# Tuning an antibody against the Mib1 MIB/HERC2 domain

The target is the MIB/HERC2 domain of the Xenopus laevis E3 ubiquitin-protein ligase mib1: SKKITARGIFAGARVVRGVDWQWEDQDGGNGRRGKVTEIQDWSASSPHSAAYVLWDNGAKNLYRVGFEGMSDLKCVQDA

The starting binder is an antibody Fv: VH: EVQLVQSGAEVKKPGASVKVSCKASGYNFKAWMMYWVRQAPGQGLEWIGEIIPIIGKANFNEKFKSRATLTVDTSTSTAYLELSSLRSEDTAVYYCARDSSLYYWGQGTLVTVSS VL: DIQMTQSPSSLSASVGDRVTITCKASQNIFEDLAWFQQKPGKAPKGLIRSAGSLASGVPSRFSGSGSGTDFTLTISSLQPEDFATYYCQQLYGLYDTFGQGTKVEIK

This is the structural model for those sequences.
């Protein structure tokens, strides 16, 4: 019932910045964590290619997780 | 330094529209979400919505969805909130902020709606 | 939508007092809650993120706790500059809401 990207990202996943990150310090810095709120489409022609993230510092934004092959995020192991 | 400079105060009659601008500087405007909040006199804060400039996508508080429009002009690094069909209850200070963390705010724009 | 109820709506306190403000969510929001301070005529200032994480530059006398539906902001020893209105903000999902505010006044 939940959308999952080709990268395996889903709502509720814990994430950090990924290899294609180009979003400055929105996450609070390398290694800082966020939680995926929702899987979305980056564009109408690219379904399930983006993730809306709430970072632990309170910032939110939409990130590419499949759009044009980009991986702005990666899942983290639960602590 | 990050700065958000908003347009000046407005006085409007019921039924009119208002468009508040928020000019950003000191950061990559396209990369960061713009967050919009208002505060009626003597009242708490109320979220209006947000816009993701790089793709132009906006999310709204359902209360405002039929009357609010969020846009950006990336060539001037300016975000806009337009609110139509104004009522006296819309009298408030309107703020822009760089993302939901609310660390960087505009100075506020007072919109007064009176007959 | 998710309603946020703050209590008390106002309080009077003296410098040096321990002040506790609560915020209750109408549904589980996990730890997706922030606290803000607002002084008259100024934009709000962030204090706490993720229910308990102190924002940069905020004095250590401020602390936050809670998860799920019940959250607390504590000022361990009230200072003159702390007389202000405090708000909670829930950040769960795509839709944000704020508490109605708690005004902290000088006794």
């Amino acid at each position: 019932s939940k959308k999952i990207t080709a990268r395996g990202i889903f709502a509720g996943a814990r994430v950090v910045r990924g290899v294609d990150w180009q979003w400055e310090d929105q996450d609070g810095g390398n290694g800082r964590r966020g939680k995926v709120t929702e899987i979305q489409d980056w564009s109408a022609s690219s379904p399930h290619s983006a993730a809306y993230v709430l970072w632990d510092n309170g910032a939110k934004n939409l990130y590419r997780v499949g759009f044009e092959g980009m991986s702005d995020l990666k899942c983290v192991q639960d602590a | 330094e990050v700065q958000l400079v908003q347009s000046g105060a407005e006085v409007k009659k019921p039924g009119a529209s208002v468009k508040v601008s928020c000019k950003a500087s000191g950061y990559n405007f396209k990369a960061w979400m713009m967050y919009w909040v208002r505060q009626a006199p003597g009242q708490g804060l109320e979220w209006i919505g947000e816009i993701i400039p790089i793709i132009g996508k906006a999310n709204f508080n359902e209360k405002f969805k039929s009357r609010a429009t969020l846009t950006v002009d990336t060539s001037t690094s300016t975000a806009y909130l337009e609110l139509s069909s104004l009522r006296s209850e819309d009298t408030a200070v309107y703020y822009c902020a760089r993302d939901s963390s609310l660390y960087y705010w505009g100075q506020g724009t007072l919109v007064t709606v009176s007959s | 939508d998710i309603q946020m109820t703050q209590s008390p709506s106002s309080l009077s306190a003296s410098v040096g007092d321990r002040v506790t403000i609560t915020c209750k969510a109408s549904q589980n929001i996990f730890e997706d809650l922030a606290w803000f301070q607002q002084k008259p005529g100024k934009a709000p200032k962030g204090l706490i993120r993720s229910a308990g994480s102190l924002a940069s530059g905020v004095p250590s006398r401020f602390s936050g706790s809670g998860s799920g539906t019940d959250f607390t902001l504590t000022i361990s020893s009230l200072q003159p500059e702390d007389f202000a209105t405090y708000y909670c903000q829930q950040l769960y999902g795509l839709y944000d809401t704020f508490g109605q505010g708690t005004k902290v006044e000088i006794k």

The target site includes strands carrying K35, Y52, L54 and K60, and loops carrying W23, E24 and W42. Antibody residues are always marked VH or VL, and unmarked residues belong to the target. Numbering runs sequentially along each chain.

Every structure and binding effect here is computed, not measured. Each mutant is compared with its parent sequence, the best design so far.

## 1. VL F30N, VL L91A and VL G93W

VL F30 grazes K35. In CDR-L3, VL L91 rests against L54 and K60, and both it and VL G93 hydrogen-bond to K60 through their backbones.

The result is a large predicted loss, with no reliable pose to inspect. Shrinking the leucine while enlarging the glycine may disrupt the fit around K60.

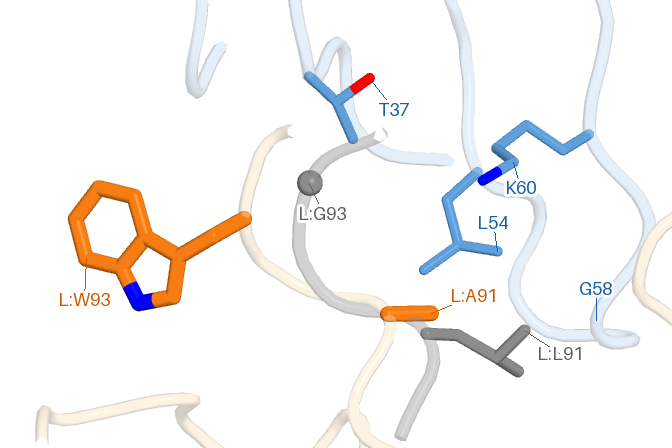
VL L91A and VL G93W near L54 and K60, with old side chains gray, new ones orange and target residues blue. These views use one predicted model apiece and draw its polar contacts as dashes; the discussion ignores those that don't recur across predictions.

## 2. VH N28T

VH N28, in CDR-H1, only brushes E24. The mutant scores level with the parent sequence, which stays. Threonine hydrogen-bonds to E24, but that bond may do little more than replace one to water.

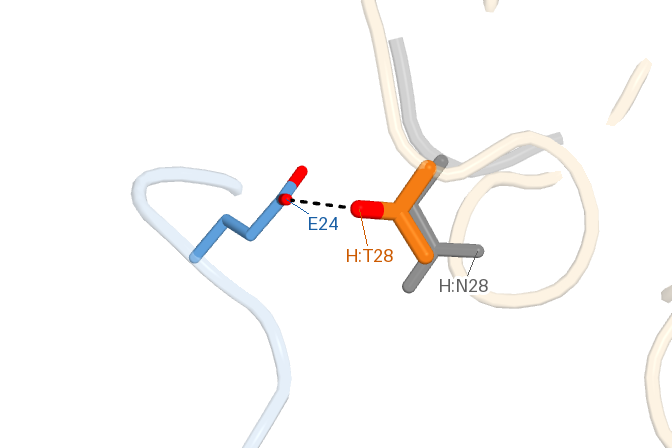
VH N28T beside E24.

## 3. VH I52V, VH I54L, VH I55L and VL D32V

The three CDR-H2 isoleucines cover L62, W23 and W42, while VL D32 forms a salt bridge with K35 and touches L54.

The calculation strongly disfavors this set. The leucines still reach the hydrophobic patch, but VH V52 leaves L62 and VL V32 cannot pair with K35. The missing salt bridge is one plausible cause.

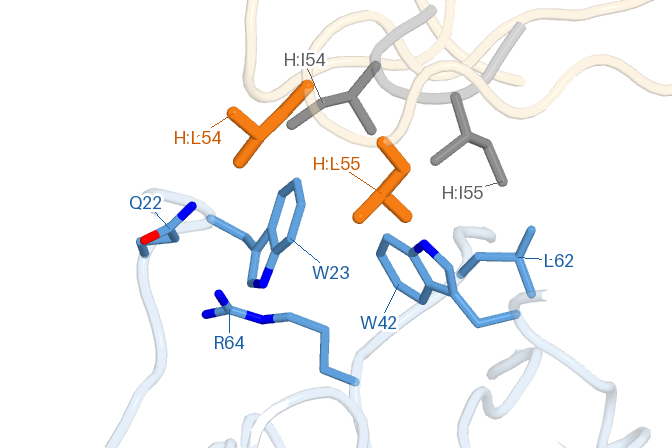
VH I54L and VH I55L near W23, W42 and L62.

## 4. VH S100N, VH S101Y, VL L94V and VL D96G

Between them, the CDR-H3 serines hydrogen-bond to the backbone of G58 and K60. VL L94 touches Y52, and VL D96 makes a salt bridge with K60.

This mutant is predicted to bind far worse. The serines' bonds and the salt bridge vanish, and VL L91 releases K60. A new backbone bond from VL V94 to that lysine apparently cannot compensate.

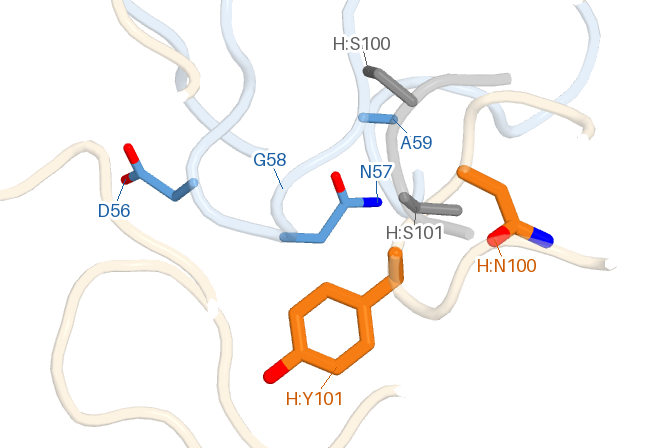
VH S100N and VH S101Y near N57, G58 and A59, with the old binder overlaid on the new pose.

## 5. VH E50V

VH E50, in CDR-H2, hydrogen-bonds to Y52. The mutant scores far below the parent sequence. Valine makes no lasting target contact, and although VH N59 picks up a bond to Y52, glutamate's carboxylate seems the better partner for the tyrosine hydroxyl.

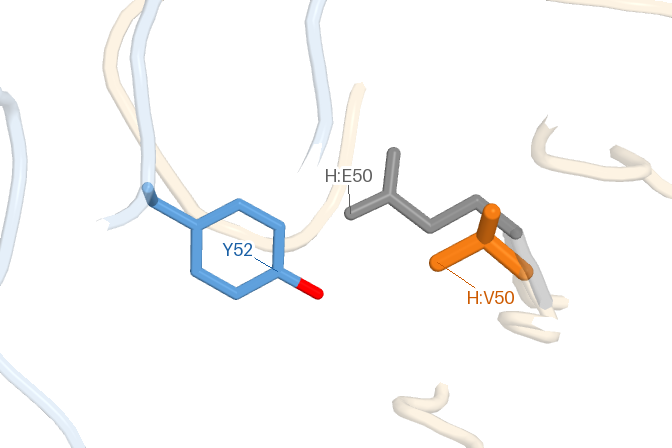
VH E50V beside Y52.

## 6. VH I55L, VH N59D, VL R49I and VL G93D

VH I55 leans on W42, and VH N59 grazes Y52. Framework residue VL R49 bonds to the N57 backbone, while the VL G93 backbone bonds to K60.

These mutations are expected to hurt. VH D59 gains a bond to Y52, but VL I49 loses the bond to N57. K60 also loses its bond to VH S100 and its packing with VL L91, so the losses probably outweigh the gain.

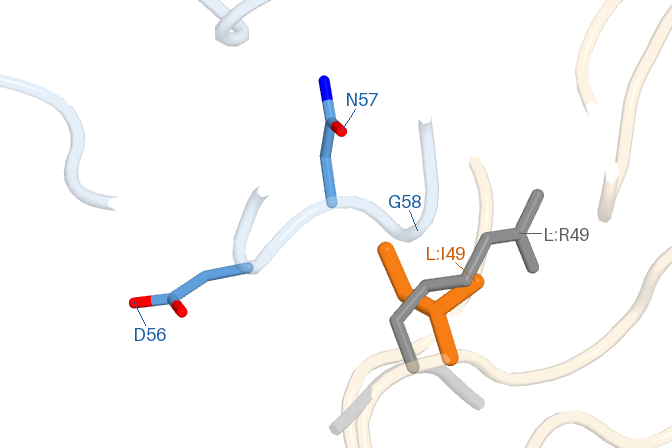
VL R49I near D56, N57 and G58.

## 7. VH D99Q

VH D99, in CDR-H3, sits against A59. The mutation brings a predicted gain, and this mutant becomes the parent sequence.

Glutamine packs against A59 and K60 and takes over from VH S100 in bonding to the G58 and K60 backbone. Longer, neutral and able to donate hydrogen bonds, it likely suits this strand better than aspartate.

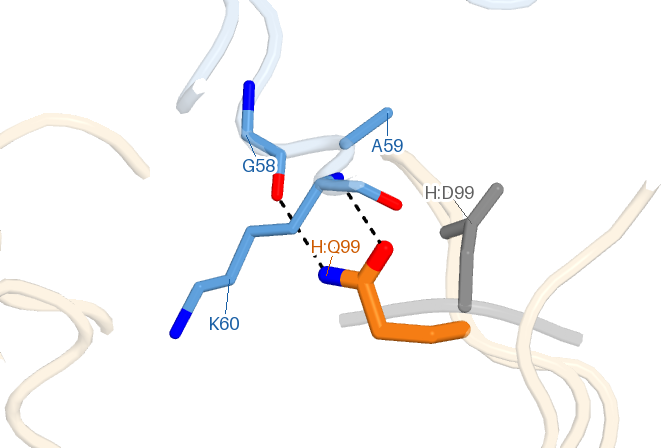
VH D99Q near G58, A59 and K60.

## 8. VH N28T

In the current parent sequence, VH N28 already hydrogen-bonds to E24. Predicted binding is essentially unchanged, and the mutation is not kept. Threonine makes the same bond, apparently an even trade.

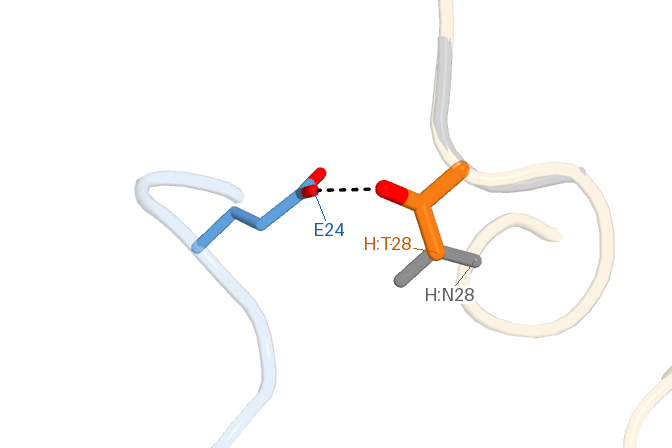
VH N28T next to E24.

## 9. VH I55N, VL Y92D, VL L94F and VL D96Y

VH I55 touches W42. In CDR-L3, VL Y92 skims K35 and T37, VL L94 skims E38, Q40 and Y52, and VL D96 pairs with K60.

A large predicted loss follows. VL D92 gains a salt bridge to K35 and VL F94 settles against E38 and Y52, but VL Y96 offers K60 only packing. Removing that lysine's charge partner is a likely cost.

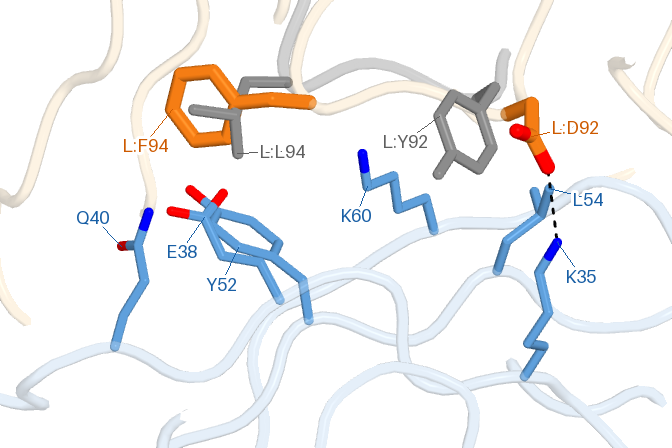
VL L94F and VL Y92D near K35, E38, Y52 and K60.

## 10. VH W32Y

VH W32, in CDR-H1, hydrogen-bonds to E24 and lies against E24 and Q26. The calculation has no real preference, so the parent sequence stays. Tyrosine reproduces these contacts, suggesting that another large, polar aromatic can do the job.

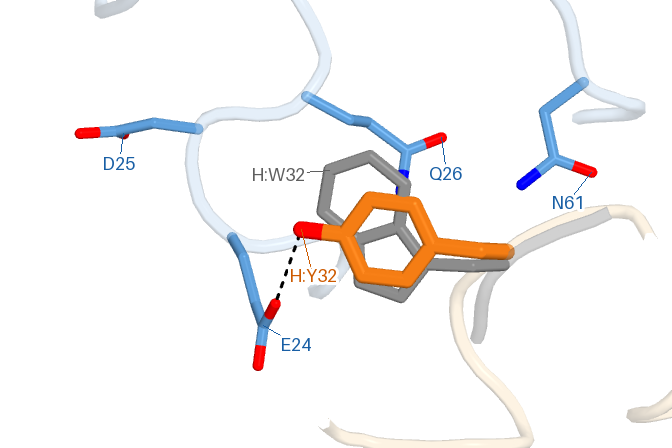
VH W32Y near E24 and Q26.

## 11. VH N28T, VH A31I and VH A58T

VH N28 bonds to E24. VH A31 touches W23 and bonds through its backbone to Q26 and N61, while VH A58 has no stable target contact.

The trio is favored by the calculation and carried forward. VH I31 keeps alanine's contacts and adds packing against E24, and VH T58 stays off the target. Since VH N28T was neutral alone, the larger isoleucine is a plausible contributor, though it is not tested separately.

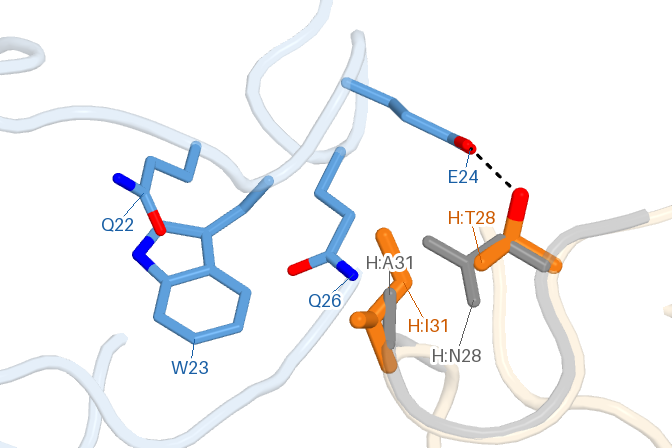
VH A31I and VH N28T near W23, E24 and Q26.

## 12. VH W32H

VH W32 bonds to E24 and rests on Q26. With histidine, the antibody is predicted to bind worse. Both contacts survive, so they do not explain the drop. The smaller ring may shift the fit, since VL L91 no longer packs against L54.

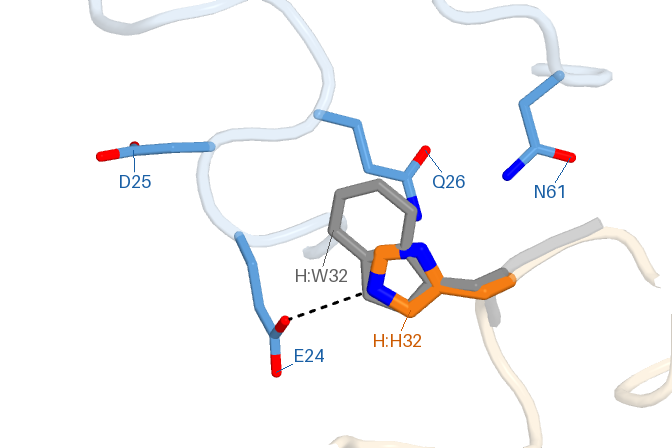
VH W32H near E24 and Q26.

## 13. VH M33I, VH S101A, VH Y103P and VL L94I

VH M33 contacts Y52, VH S101 contacts N57 and VL L94 contacts E38. VH Y103, in CDR-H3, has no persistent target partner.

This mutant scores above the parent sequence and replaces it. VH I33 adds packing with N61, VL I94 adds Y52, and VH A101 keeps N57. Branched side chains may fit better around Y52, and proline may stiffen CDR-H3, but their contributions cannot be separated.

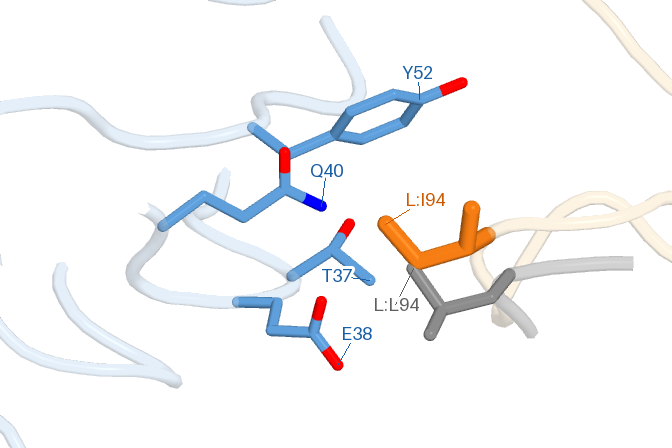
VL L94I near E38 and Y52.

## 14. VH I33G, VH S100A and VL R49Y

VH I33 presses against Y52 and N61. VH S100 lightly touches G58 and A59, and VL R49 now just grazes N57.

The combination is disfavored by the calculation. VL Y49 packs against N57, but VH G33 loses Y52 and scarcely reaches N61. Removing that side chain probably leaves a gap.

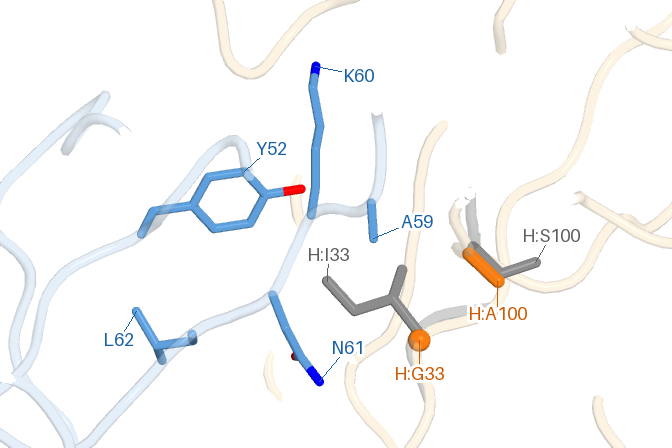
VH I33G and VH S100A near Y52, A59 and N61.

## 15. VL D96K

VL D96 holds the CDR-L3 salt bridge to K60. Reversing its charge is expected to hurt badly. Two positive side chains now sit close together, so repulsion likely replaces attraction. This agrees with mutants 4 and 9, which also remove the aspartate.

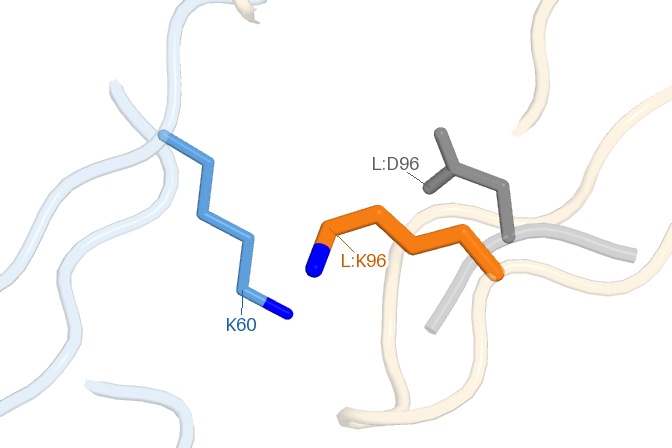
VL D96K beside K60.

## 16. VH S100G, VL F30W and VL S50Y

VH S100 brushes G58 and A59, VL F30 brushes K35, and VL S50 in CDR-L2 bonds to the D56 backbone.

The mutant scores about the same and is not adopted. The first two positions remain marginal, and VL Y50 loses the D56 bond. Renewed contacts from VH Q99 to A59 and K60 may offset that.

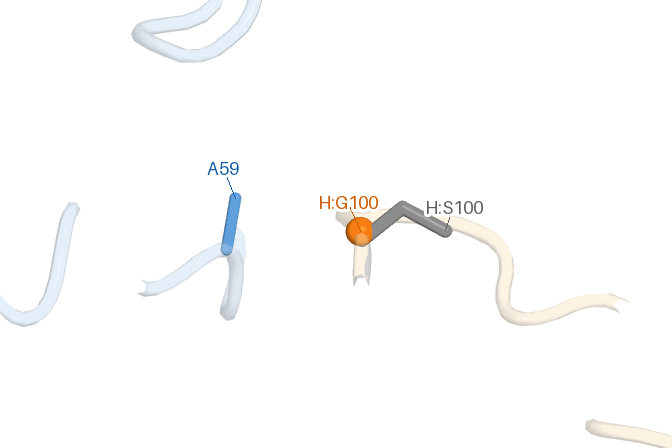
VH S100G beside A59.

## 17. VH I31W, VH I54M and VH Q99E

VH I31 lies against W23 and E24, VH I54 against W23 and W42, and VH Q99 against K60.

Together the mutations give a predicted loss. Those contacts persist and VH W31 even reaches Q22, so the contacts offer no clear explanation. An acid at VH position 99 may be unwelcome, as the starting aspartate appears to be.

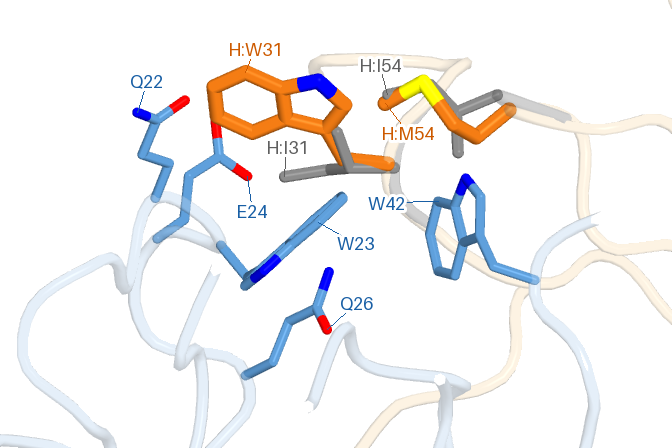
VH I31W and VH I54M near Q22, W23, E24 and W42.

## 18. VH W32M, VH I55D and VL I94R

VH W32 engages E24 and Q26, VH I55 covers W42, and VL I94 meets E38 and Y52.

This mutant scores far below the parent sequence, and its pose is too uncertain to interpret. Losing an aromatic hydrogen-bond donor and putting charges at two packing positions could both contribute.

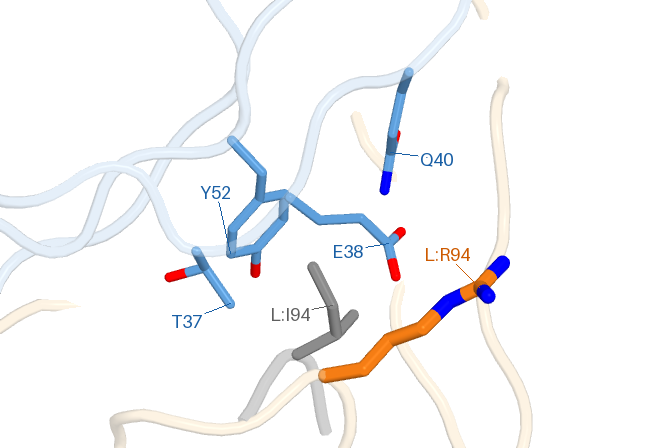
VL I94R near E38 and Y52, with the mutant overlaid on its parent's pose.

## The final design

Mutant 13 is the best overall and is predicted to bind far better than the start, with a confidently modelled interface. It carries N28T, A31I, M33I, A58T, D99Q, S101A and Y103P in VH, and L94I in VL.

Its sequence is: VH: EVQLVQSGAEVKKPGASVKVSCKASGYTFKIWIMYWVRQAPGQGLEWIGEIIPIIGKTNFNEKFKSRATLTVDTSTSTAYLELSSLRSEDTAVYYCARQSALPYWGQGTLVTVSS VL: DIQMTQSPSSLSASVGDRVTITCKASQNIFEDLAWFQQKPGKAPKGLIRSAGSLASGVPSRFSGSGSGTDFTLTISSLQPEDFATYYCQQLYGIYDTFGQGTKVEIK

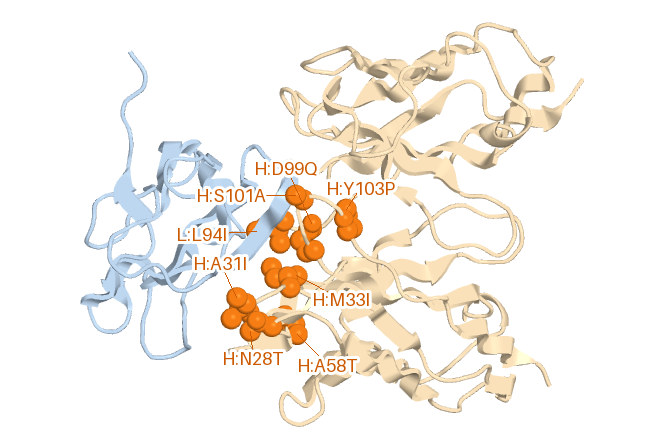
The final complex, with the target pale blue, the binder pale orange and side chains that differ from the start as orange spheres.

## What this target wants

The predictions favor acids with specific partners: VL D96 for K60 and VH E50 for Y52, each supported by a single mutation, and probably VL D32 for K35. At VH position 99, beside the target's backbone, they prefer neutral glutamine.

Around these polar contacts, they favor branched hydrophobic side chains, although that evidence comes from combined mutations. VH I31, VH I54 and VH I55 cover W23 and W42, VH I33 and VL I94 meet Y52, and VL L91 rests on L54 and K60. At VH position 32, tryptophan or tyrosine suits E24 and Q26 better than histidine.

The calculations argue against removing or reversing the paired acids and, less directly, against shrinking the packing residues or giving them a charge. An extra contact alone does not guarantee a predicted gain, especially when K60 loses its charge partner.